The target was an archaeal glutaredoxin family protein.

Target sequence: MRFVLYQMETCPFCKHFRRMFFRDVPDGETVMLSGHEDPGWIEYSLDYVPTVIAYDEEGREADRLGAERLVGINRDRWEEWKDRVMKES

Starting binder: GGASEALRLVLALFYGSEDPSEMPLPEPARKIRRFLEDALREDPREEVMQDFEDMLREARKYLSEEDVRELREFIERLFDEVVRELSQ

The two are predicted to dock like this:
């Protein structure tokens, strides 16, 4: 599995989650969206940031974990989701 | 009020693609309080508050000084409440 974090520079929910993400996935990738008009919102079908997408070896999306508005992604949701995705690989 | 409208604009401009004038935002205080509780378990108080300072700085490009002040005061109140609750 390859994990990609989609985020925005000034988003406090992203700043918090990014620290947790890289602690657990030190070789993880990130994509920085420049603003609400960034084409990445449509290209990656993003509703909110932060969002993590897991890609398989063929580059297909296996699953995703998205933030809840004003709540972000906490450690329990992140660890449960990551463990589930890793078992299915 | 002013903090609610400011928060809607911030969410539309920085965290999503939805129209802020039509975006429902129920219970923003409860949601941000939930975030702060989770974040303060992981990171120092200073670092968590700084994350919001960067957002407020960027928001000044789009919001009036009064709206930014009201939004800051709203976030600071929630921050203080959560810190008090966690210290008990």
């Amino acid at each position: 599995m390859r994990f990609v974090l989609y985020q925005m520079e000034t988003c406090p929910f992203c700043k918090h989650f990014r620290r947790m993400f890289f602690r657990d996935v030190p070789d993880g990738e990130t994509v920085m969206l420049s603003g609400h008009e960034d084409p990445g919102w449509i290209e990656y079908s993003l509703d909110y940031v932060p969002t993590v997408i897991a890609y398989d070896e063929e580059g297909r999306e296996a699953d995703r974990l998205g933030a809840e508005r004003l709540v972000g992604i906490n450690r329990d949701r992140w660890e449960e989701w990551k463990d589930r995705v890793m078992k299915e690989s | 009020g002013g903090a609610s409208e400011a928060l809607r604009l911030v969410l539309a401009l920085f965290y999503g693609s939805e129209d802020p004038s039509e975006m429902p935002l129920p219970e923003p205080a409860r949601k941000i309080r939930r975030f702060l509780e989770d974040a303060l378990r992981e990171d120092p108080r200073e670092e968590v508050m700084q994350d919001f300072e960067d957002m407020l700085r960027e928001a000044r490009k789009y919001l009036s000084e009064e709206d930014v002040r009201e939004l800051r005061e709203f976030i600071e109140r929630l921050f203080d409440e959560v810190v008090r609750e966690l210290s008990q």

All structures and binding outcomes here were computed predictions, and none was measured in an experiment.

## Mutant 1

The Phe35Tyr and Glu42Arg changes seemed to hurt predicted binding badly. The binder's second helix had set Phe35 against the target's Phe13, His16 and Val71, and paired Glu42 with the target's Arg75. The mutant could not be placed reliably. Charge repulsion or an ill-fitting hydroxyl could explain that, and the starting design was kept.

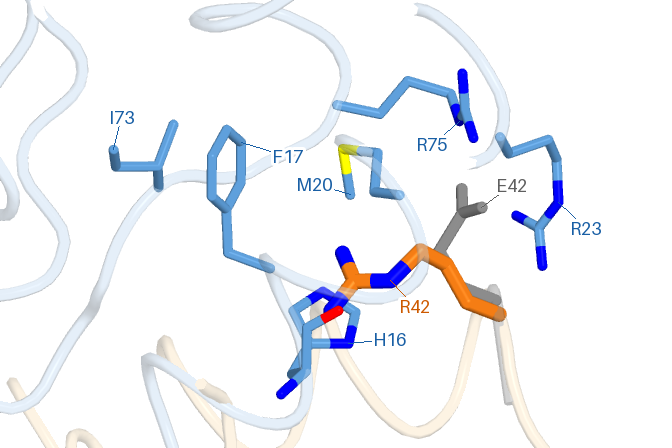
Glu42Arg is overlaid on the earlier pose near target His16, Met20, Arg23 and Arg75, with the old side chain gray, the new one orange and target residues blue. The close-ups each come from a single predicted structure, whose polar contacts are dashed; a bond that most other predictions lack is treated as absent in the text.

## Mutant 2

Phe14Tyr, Ser17Gly and Ile32Leu were evaluated together, and the predicted effect on binding was favorable. In the first helix, Phe14 had only grazed the target. Tyr14 settled against target Met8, Thr10, Cys11, Pro12 and Val49, hydrogen bonding to Thr10 and, backbone to backbone, to Val49. Binder Leu32 reached target Phe13, while loop residue Gly17 made little contact. The added hydroxyl plausibly anchored the ring, though its contribution was not isolated. All three edits were carried forward.

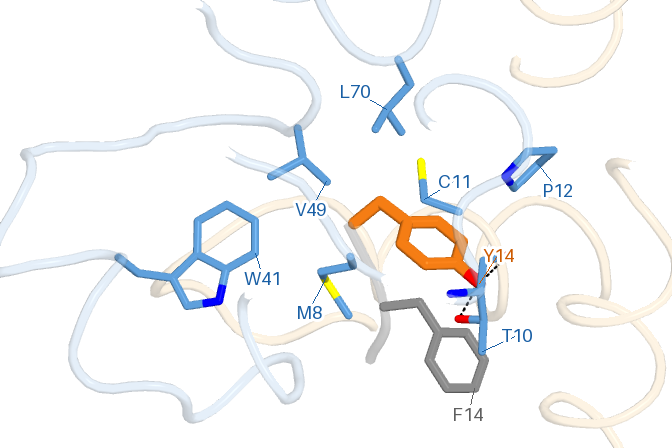
Phe14Tyr is shown with target Met8, Thr10, Cys11, Pro12 and Val49.

## Mutant 3

The mutant with Tyr14Met, Pro20Asn and Leu25Phe behaved as a weaker binder in the prediction. Met14 lost the tyrosine's hydrogen bonds and nearly all its packing. Binder Asn20 gained a hydrogen bond to target Asp47, and binder Phe25 met target Tyr48, Arg69 and Leu70, but these apparently did not compensate.

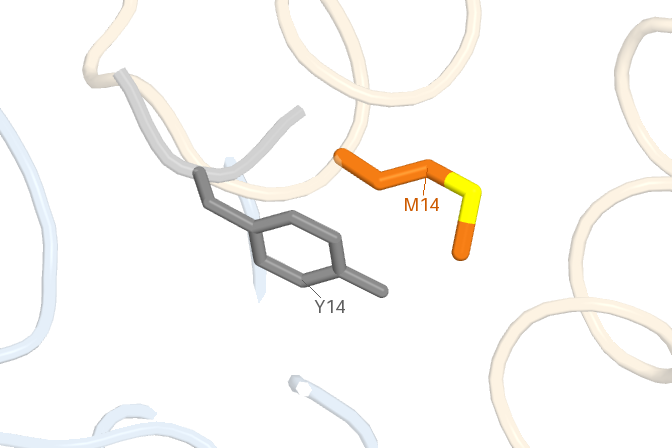
Tyr14Met is shown with the old binder overlaid on the new pose and no target residue close enough to draw.

## Mutant 4

Leu32Gln, Glu42Arg and Asp43Ser seemed to do severe harm to predicted binding, and no dependable pose emerged. Binder Glu42 and the adjacent loop residue Asp43 had formed salt bridges with target Arg75 and Arg19, respectively. Removing both acids probably suited this basic surface poorly, and Gln32 also replaced a greasy contact with target Phe13.

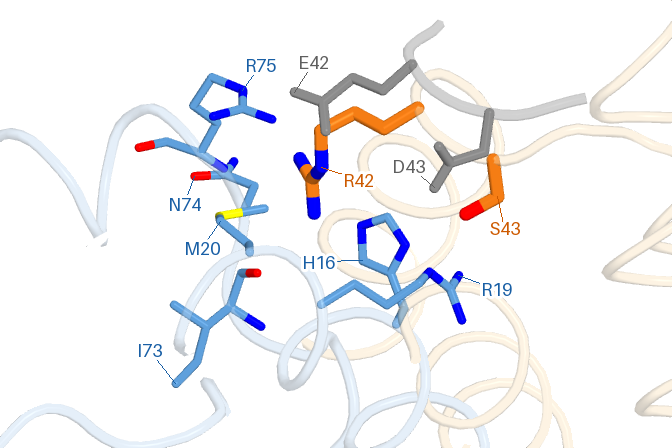
Glu42Arg and Asp43Ser are overlaid on the earlier pose near target His16, Arg19 and Arg75.

## Mutant 5

For Ala12Gly, Leu25Glu and Glu42Lys, the computed call was strongly unfavorable. The binding position became uncertain. Binder Ala12 and Leu25 had contributed little contact, so a positive charge facing target Arg75 was again a suspect, although glycine could also have loosened the first helix.

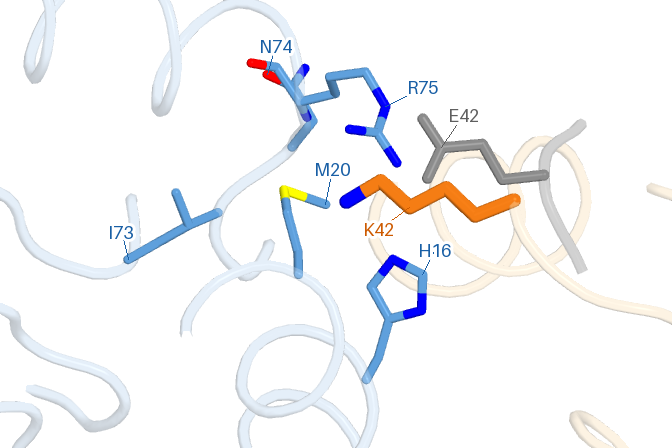
Glu42Lys is overlaid on the earlier pose near target His16, Met20 and Arg75.

## Mutant 6

The Ala12Gly, Tyr14Arg and Phe35His mutant was modelled as a badly compromised binder, with no trustworthy pose. It exchanged two well-packed binder rings for more polar groups, which probably suited the largely nonpolar surfaces around target Pro12 and Phe13 less well.

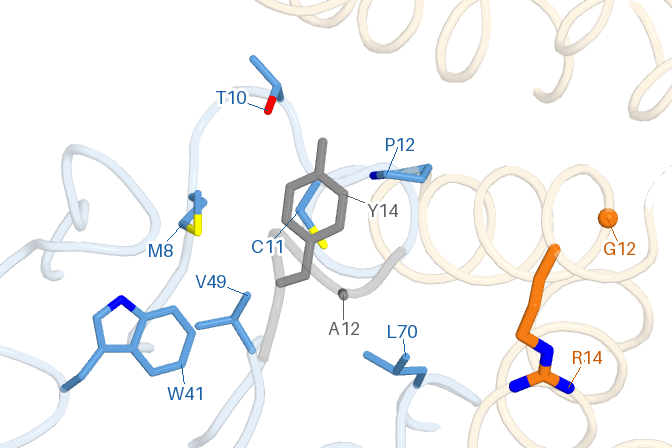
Tyr14Arg and Ala12Gly are overlaid on the earlier pose near target Met8, Thr10, Pro12 and Leu70.

## Mutant 7

The Pro28Gln and Lys31Arg changes seemed to help predicted binding. In the binder's second helix, Pro28 had made no lasting contact, whereas Gln28 rested on target Leu70. Arg31 kept the lysine's contact with target Val71, added Leu70 and hydrogen bonded to the backbone of target Arg69. Long side chains with polar tips appeared to suit this loop's greasy residues and accessible backbone. Both edits joined the best design so far.

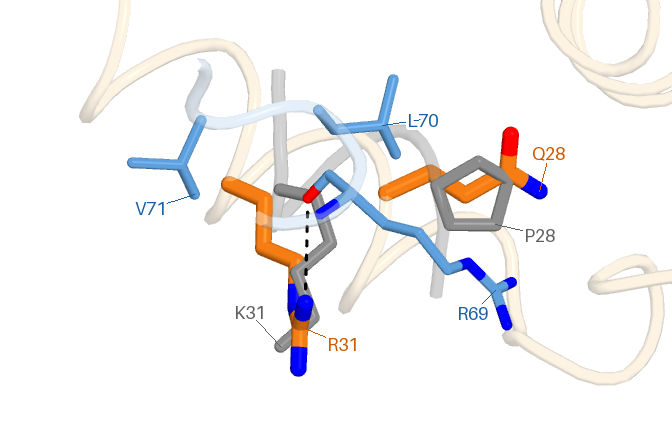
Lys31Arg and Pro28Gln are shown with target Arg69, Leu70 and Val71.

## Mutant 8

Tyr14Leu and Met23Tyr drew an unfavorable binding prediction. Binder Tyr23 simply kept the methionine's contact with target Arg69. Leu14 only brushed target Met8 and His36 and lost the bonds to Thr10 and Val49, suggesting that hydrophobicity alone could not replace the tyrosine.

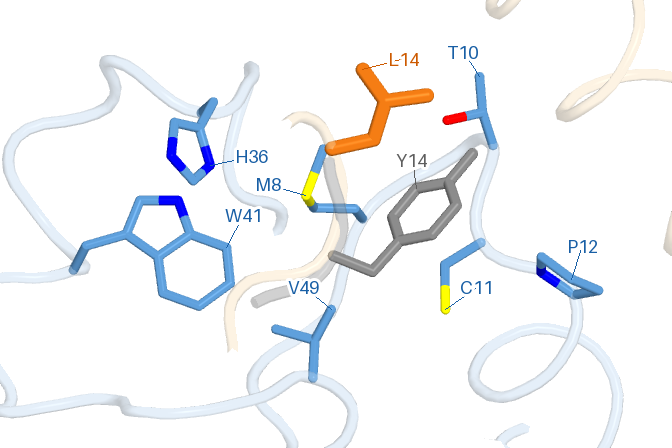
Tyr14Leu is shown with target Met8, Thr10, His36 and Val49.

## Mutant 9

The Leu13Ile, Phe35Gln and Asp54Glu mutant behaved as a far poorer binder in the model and found no reliable pose. Two edits were conservative, at the binder's lightly engaged Leu13 and at Asp54, which paired with target Lys15. Losing the ring that covered target Phe13, His16 and Val71 was the likelier cause.

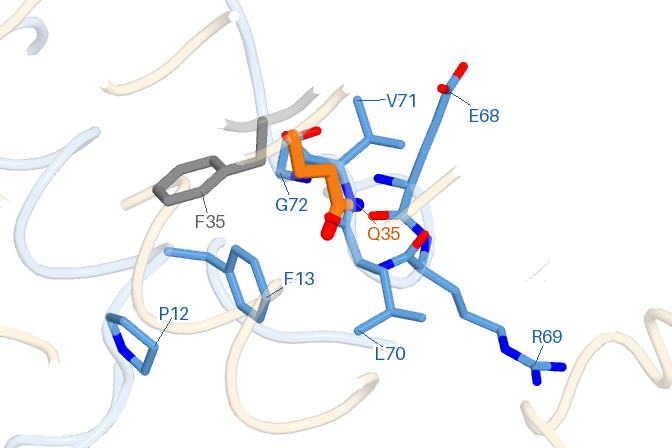
Phe35Gln is overlaid on the earlier pose near target Pro12, Phe13 and Val71.

## Mutant 10

Leu11Gln, Phe35Val and Asp43Glu seemed to damage predicted binding greatly, leaving the pose unresolved. Binder Leu11 and Phe35 had both touched target Phe13, and a polar glutamine and a small valine probably covered it poorly. Glu43 kept its charge, but its length may have disturbed pairing with target Arg19 and Arg23.

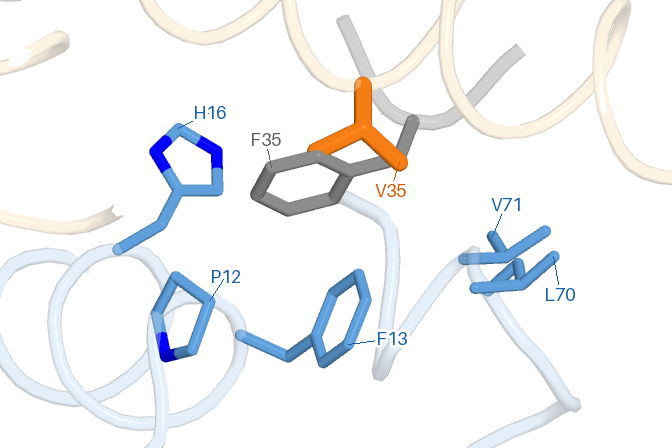
Phe35Val is shown with target Pro12, Phe13, His16 and Val71.

## Mutant 11

Leu11Val, Tyr15Gln and Glu47Gln were assessed together, and the predicted call was favorable. Binder Tyr15 had leaned on target Tyr48 and Arg69. Gln15 kept those contacts, added target Cys11 and Phe13, and hydrogen bonded to the backbone of target Glu68, Leu70 and Val71. Its own backbone paired with target Val49. A slim amide apparently suited this loop better than a bulky ring.

Meanwhile, binder Val11 touched target Leu70 but no longer Phe13, Gln47 gave up a salt bridge to target Arg19, and binder Tyr14 kept only its packing on target Thr10. All three edits were carried forward.

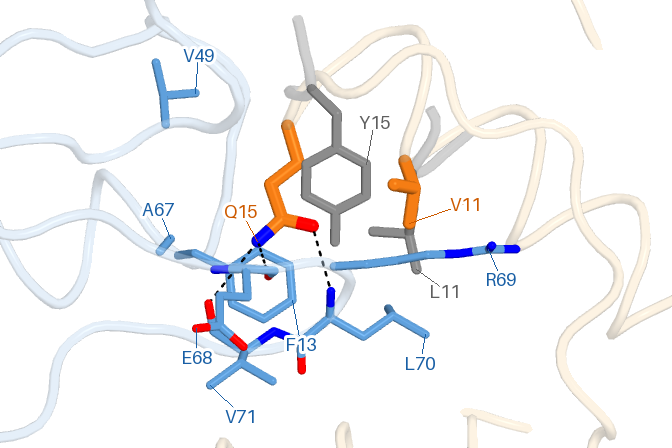
Tyr15Gln and Leu11Val are shown near target Phe13, Val49, Glu68, Leu70 and Val71, with the old binder overlaid on the new pose.

## Mutant 12

The Arg8Glu, Glu42Asp and Asp43Gln mutant was predicted to bind about as well as the best design so far, and was not adopted. Binder Asp42 hydrogen bonded to target His16 but lost the salt bridges to Arg23 and Arg75. Gln43 lost its bridges too, and position 8 stayed peripheral. Small gains on target Arg69 and His36 did not clearly explain why these losses were tolerated.

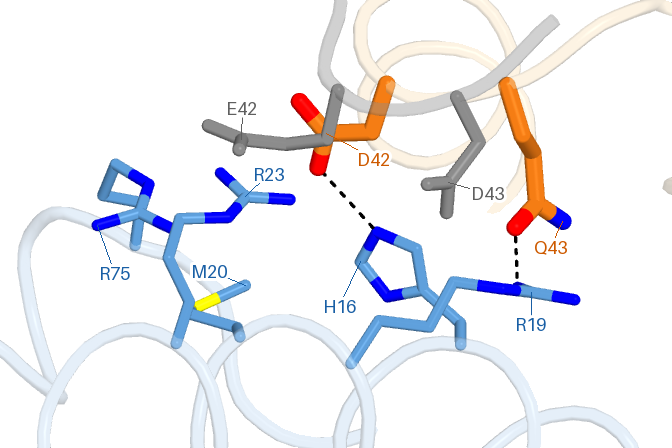
Glu42Asp and Asp43Gln are shown with target His16, Arg19, Arg23 and Arg75.

## Mutant 13

The Val10Ala, Gln15Phe and Asp19Glu changes seemed to hurt predicted binding. Binder positions 10 and 19 had little contact before or after. Phe15 touched only target Cys11 and lost all the glutamine's hydrogen bonds, pointing to a need for a polar tip there.

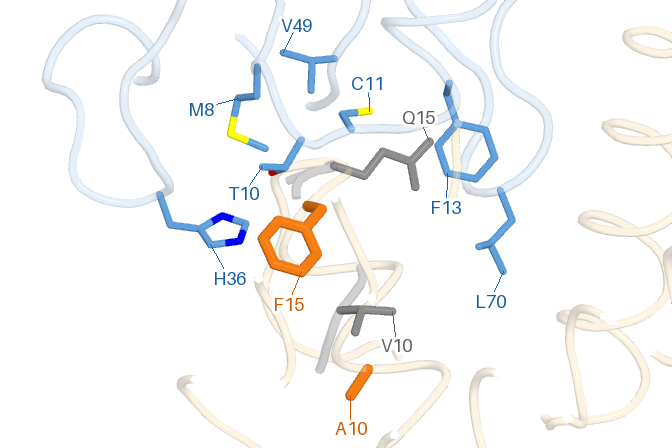
Gln15Phe and Val10Ala are shown with target Cys11, Phe13, Val49 and Leu70.

## Mutant 14

The computed verdict on Gln15Met, Gln28Arg and Asp54Glu was unfavorable. Binder Arg28 still met target Leu70, and Glu54 still paired with target Lys15. Met15 kept the backbone bond to target Val49 but could not bond to the Glu68–Val71 loop, so a similar shape was apparently insufficient.

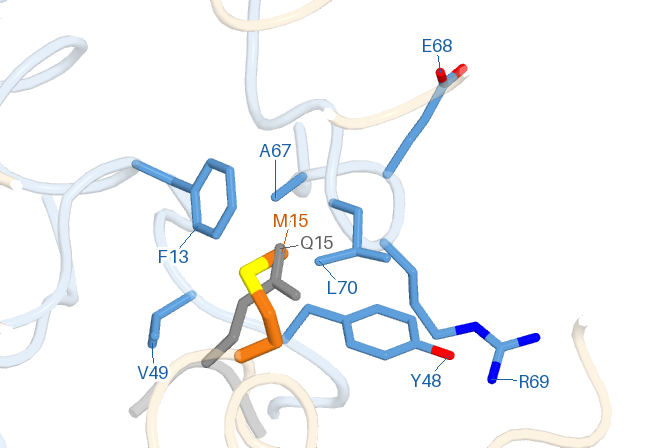
Gln15Met is shown with target Phe13, Val49, Glu68, Arg69 and Leu70.

## Mutant 15

The Ala39Gly, Asp43Leu and Asp51Lys mutant behaved as a much weaker binder in the prediction, with no credible pose. Binder Asp43 and the third helix's Asp51 had both paired with target Arg19. Removing one charge and reversing the other probably undid that attraction, while Gly39 removed a methyl group that had rested on target His16.

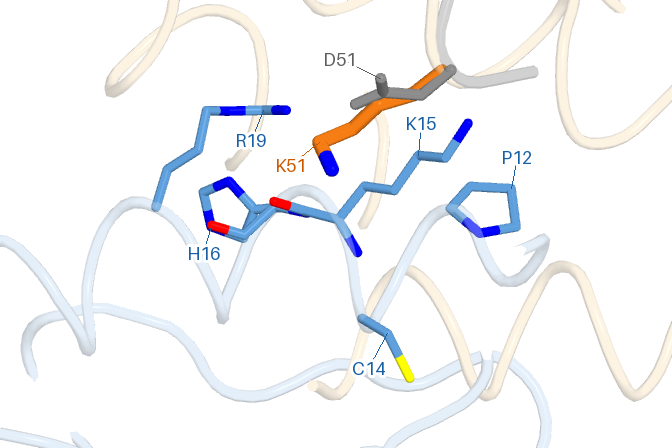
Asp51Lys is overlaid on the earlier pose near target Pro12, Lys15 and Arg19.

## Mutant 16

Leu13Lys, Glu42Asp and Phe52Glu seemed to weaken predicted binding. Binder Lys13 met target His36. The shorter Asp42 held target Arg75 and bonded to His16, but no longer reached Met20 or Arg23. Binder Glu52 still touched target Pro12, though a carboxylate was probably a poorer partner for proline than an aromatic ring.

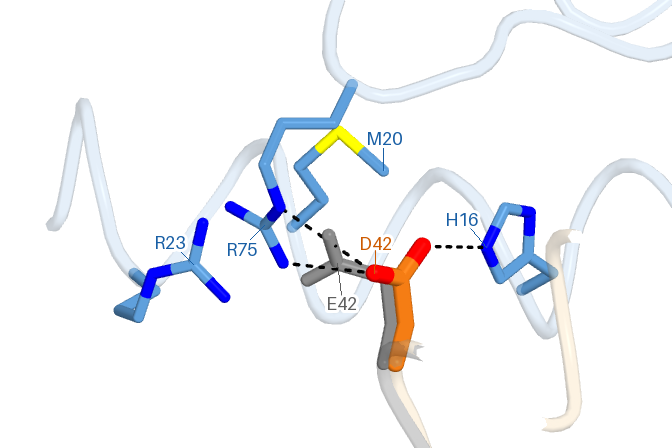
Glu42Asp is shown with target His16, Met20, Arg23 and Arg75.

## Mutant 17

For Ala39Gln, Glu42Asp and Asp51Glu, the modelled effect on binding was unfavorable. Binder Gln39 stayed on target His16, Asp42 again missed target Met20 and Arg23, and Glu51 kept its bridge to target Arg19 but left Pro12. Binder Asp43 also lost its hydrogen bond to target His16. Side-chain length seemed to matter here even with every charge preserved.

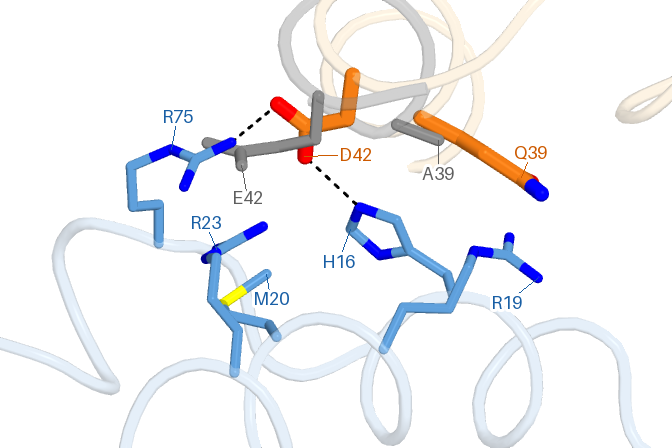
Glu42Asp and Ala39Gln are shown with target His16, Arg19, Met20, Arg23 and Arg75.

## Mutant 18

The Tyr14Trp and Phe35Gln mutant was predicted to be a severely compromised binder. Trp14 kept contact with target Thr10 and added Cys11. Gln35 still touched target Phe13 and bonded to the backbone of Gly72, but left His16, as did the hydrogen bond from binder Asp43. Losing the phenyl ring was a plausible cause, although the tryptophan could not be cleared.

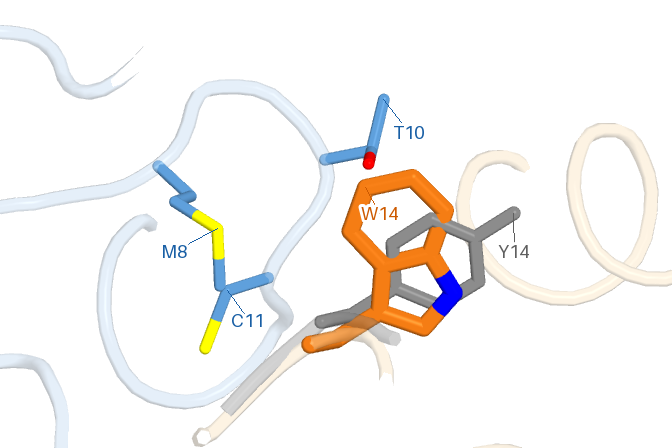
Tyr14Trp is shown with target Met8, Thr10 and Cys11.

## Mutant 19

The Gln15Met and Glu58Leu changes seemed to hurt predicted binding. Binder Leu58 lay against target Thr10, as the glutamate had. Met15 again lacked the hydrogen bonds to the backbone of target Glu68, Leu70 and Val71, strengthening the case for the amide.

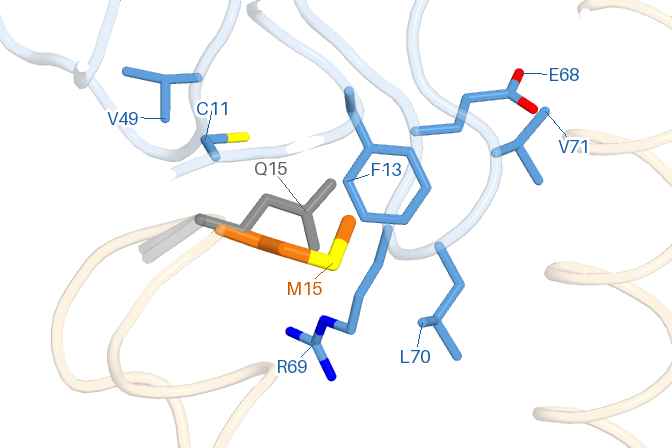
Gln15Met is shown with target Phe13, Val49, Glu68, Leu70 and Val71.

## The final design and what the predictions favored

Mutant 11 was the best overall, with predicted binding far better than the start and a confidently modelled interface. It carried Leu11Val, Phe14Tyr, Tyr15Gln, Ser17Gly, Pro28Gln, Lys31Arg, Ile32Leu and Glu47Gln.

Final binder: GGASEALRLVVALYQGGEDPSEMPLPEQARRLRRFLEDALREDPREQVMQDFEDMLREARKYLSEEDVRELREFIERLFDEVVRELSQ

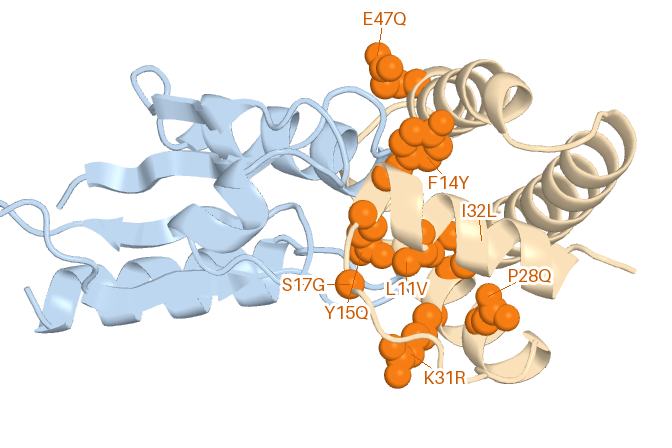
The final complex is shown with the target pale blue, the binder pale orange and side chains that differ from the start as orange spheres.

No edit was tested alone, so these preferences remained inferences. Along the target's Glu68–Val71 loop, the predictions favored hydrogen bonds to the backbone from binder Gln15 and Arg31, with Val11 and Gln28 covering target Leu70. They also favored rings in the binder: Tyr14 beside target Thr10, Phe35 against target Phe13 and His16, and, on thinner evidence, Phe52 on target Pro12. Every mutant that replaced Phe35 fared far worse.

Opposite the target's Lys15, Arg19, Arg23 and Arg75, the predictions favored keeping the binder's acidic Glu42, Asp43, Asp51 and Asp54, although one mutant lost the salt bridges at 42 and 43 with little effect. They argued against positive charges at binder positions 42 and 51, nonpolar side chains at 15, and giving up Tyr14 or Phe35.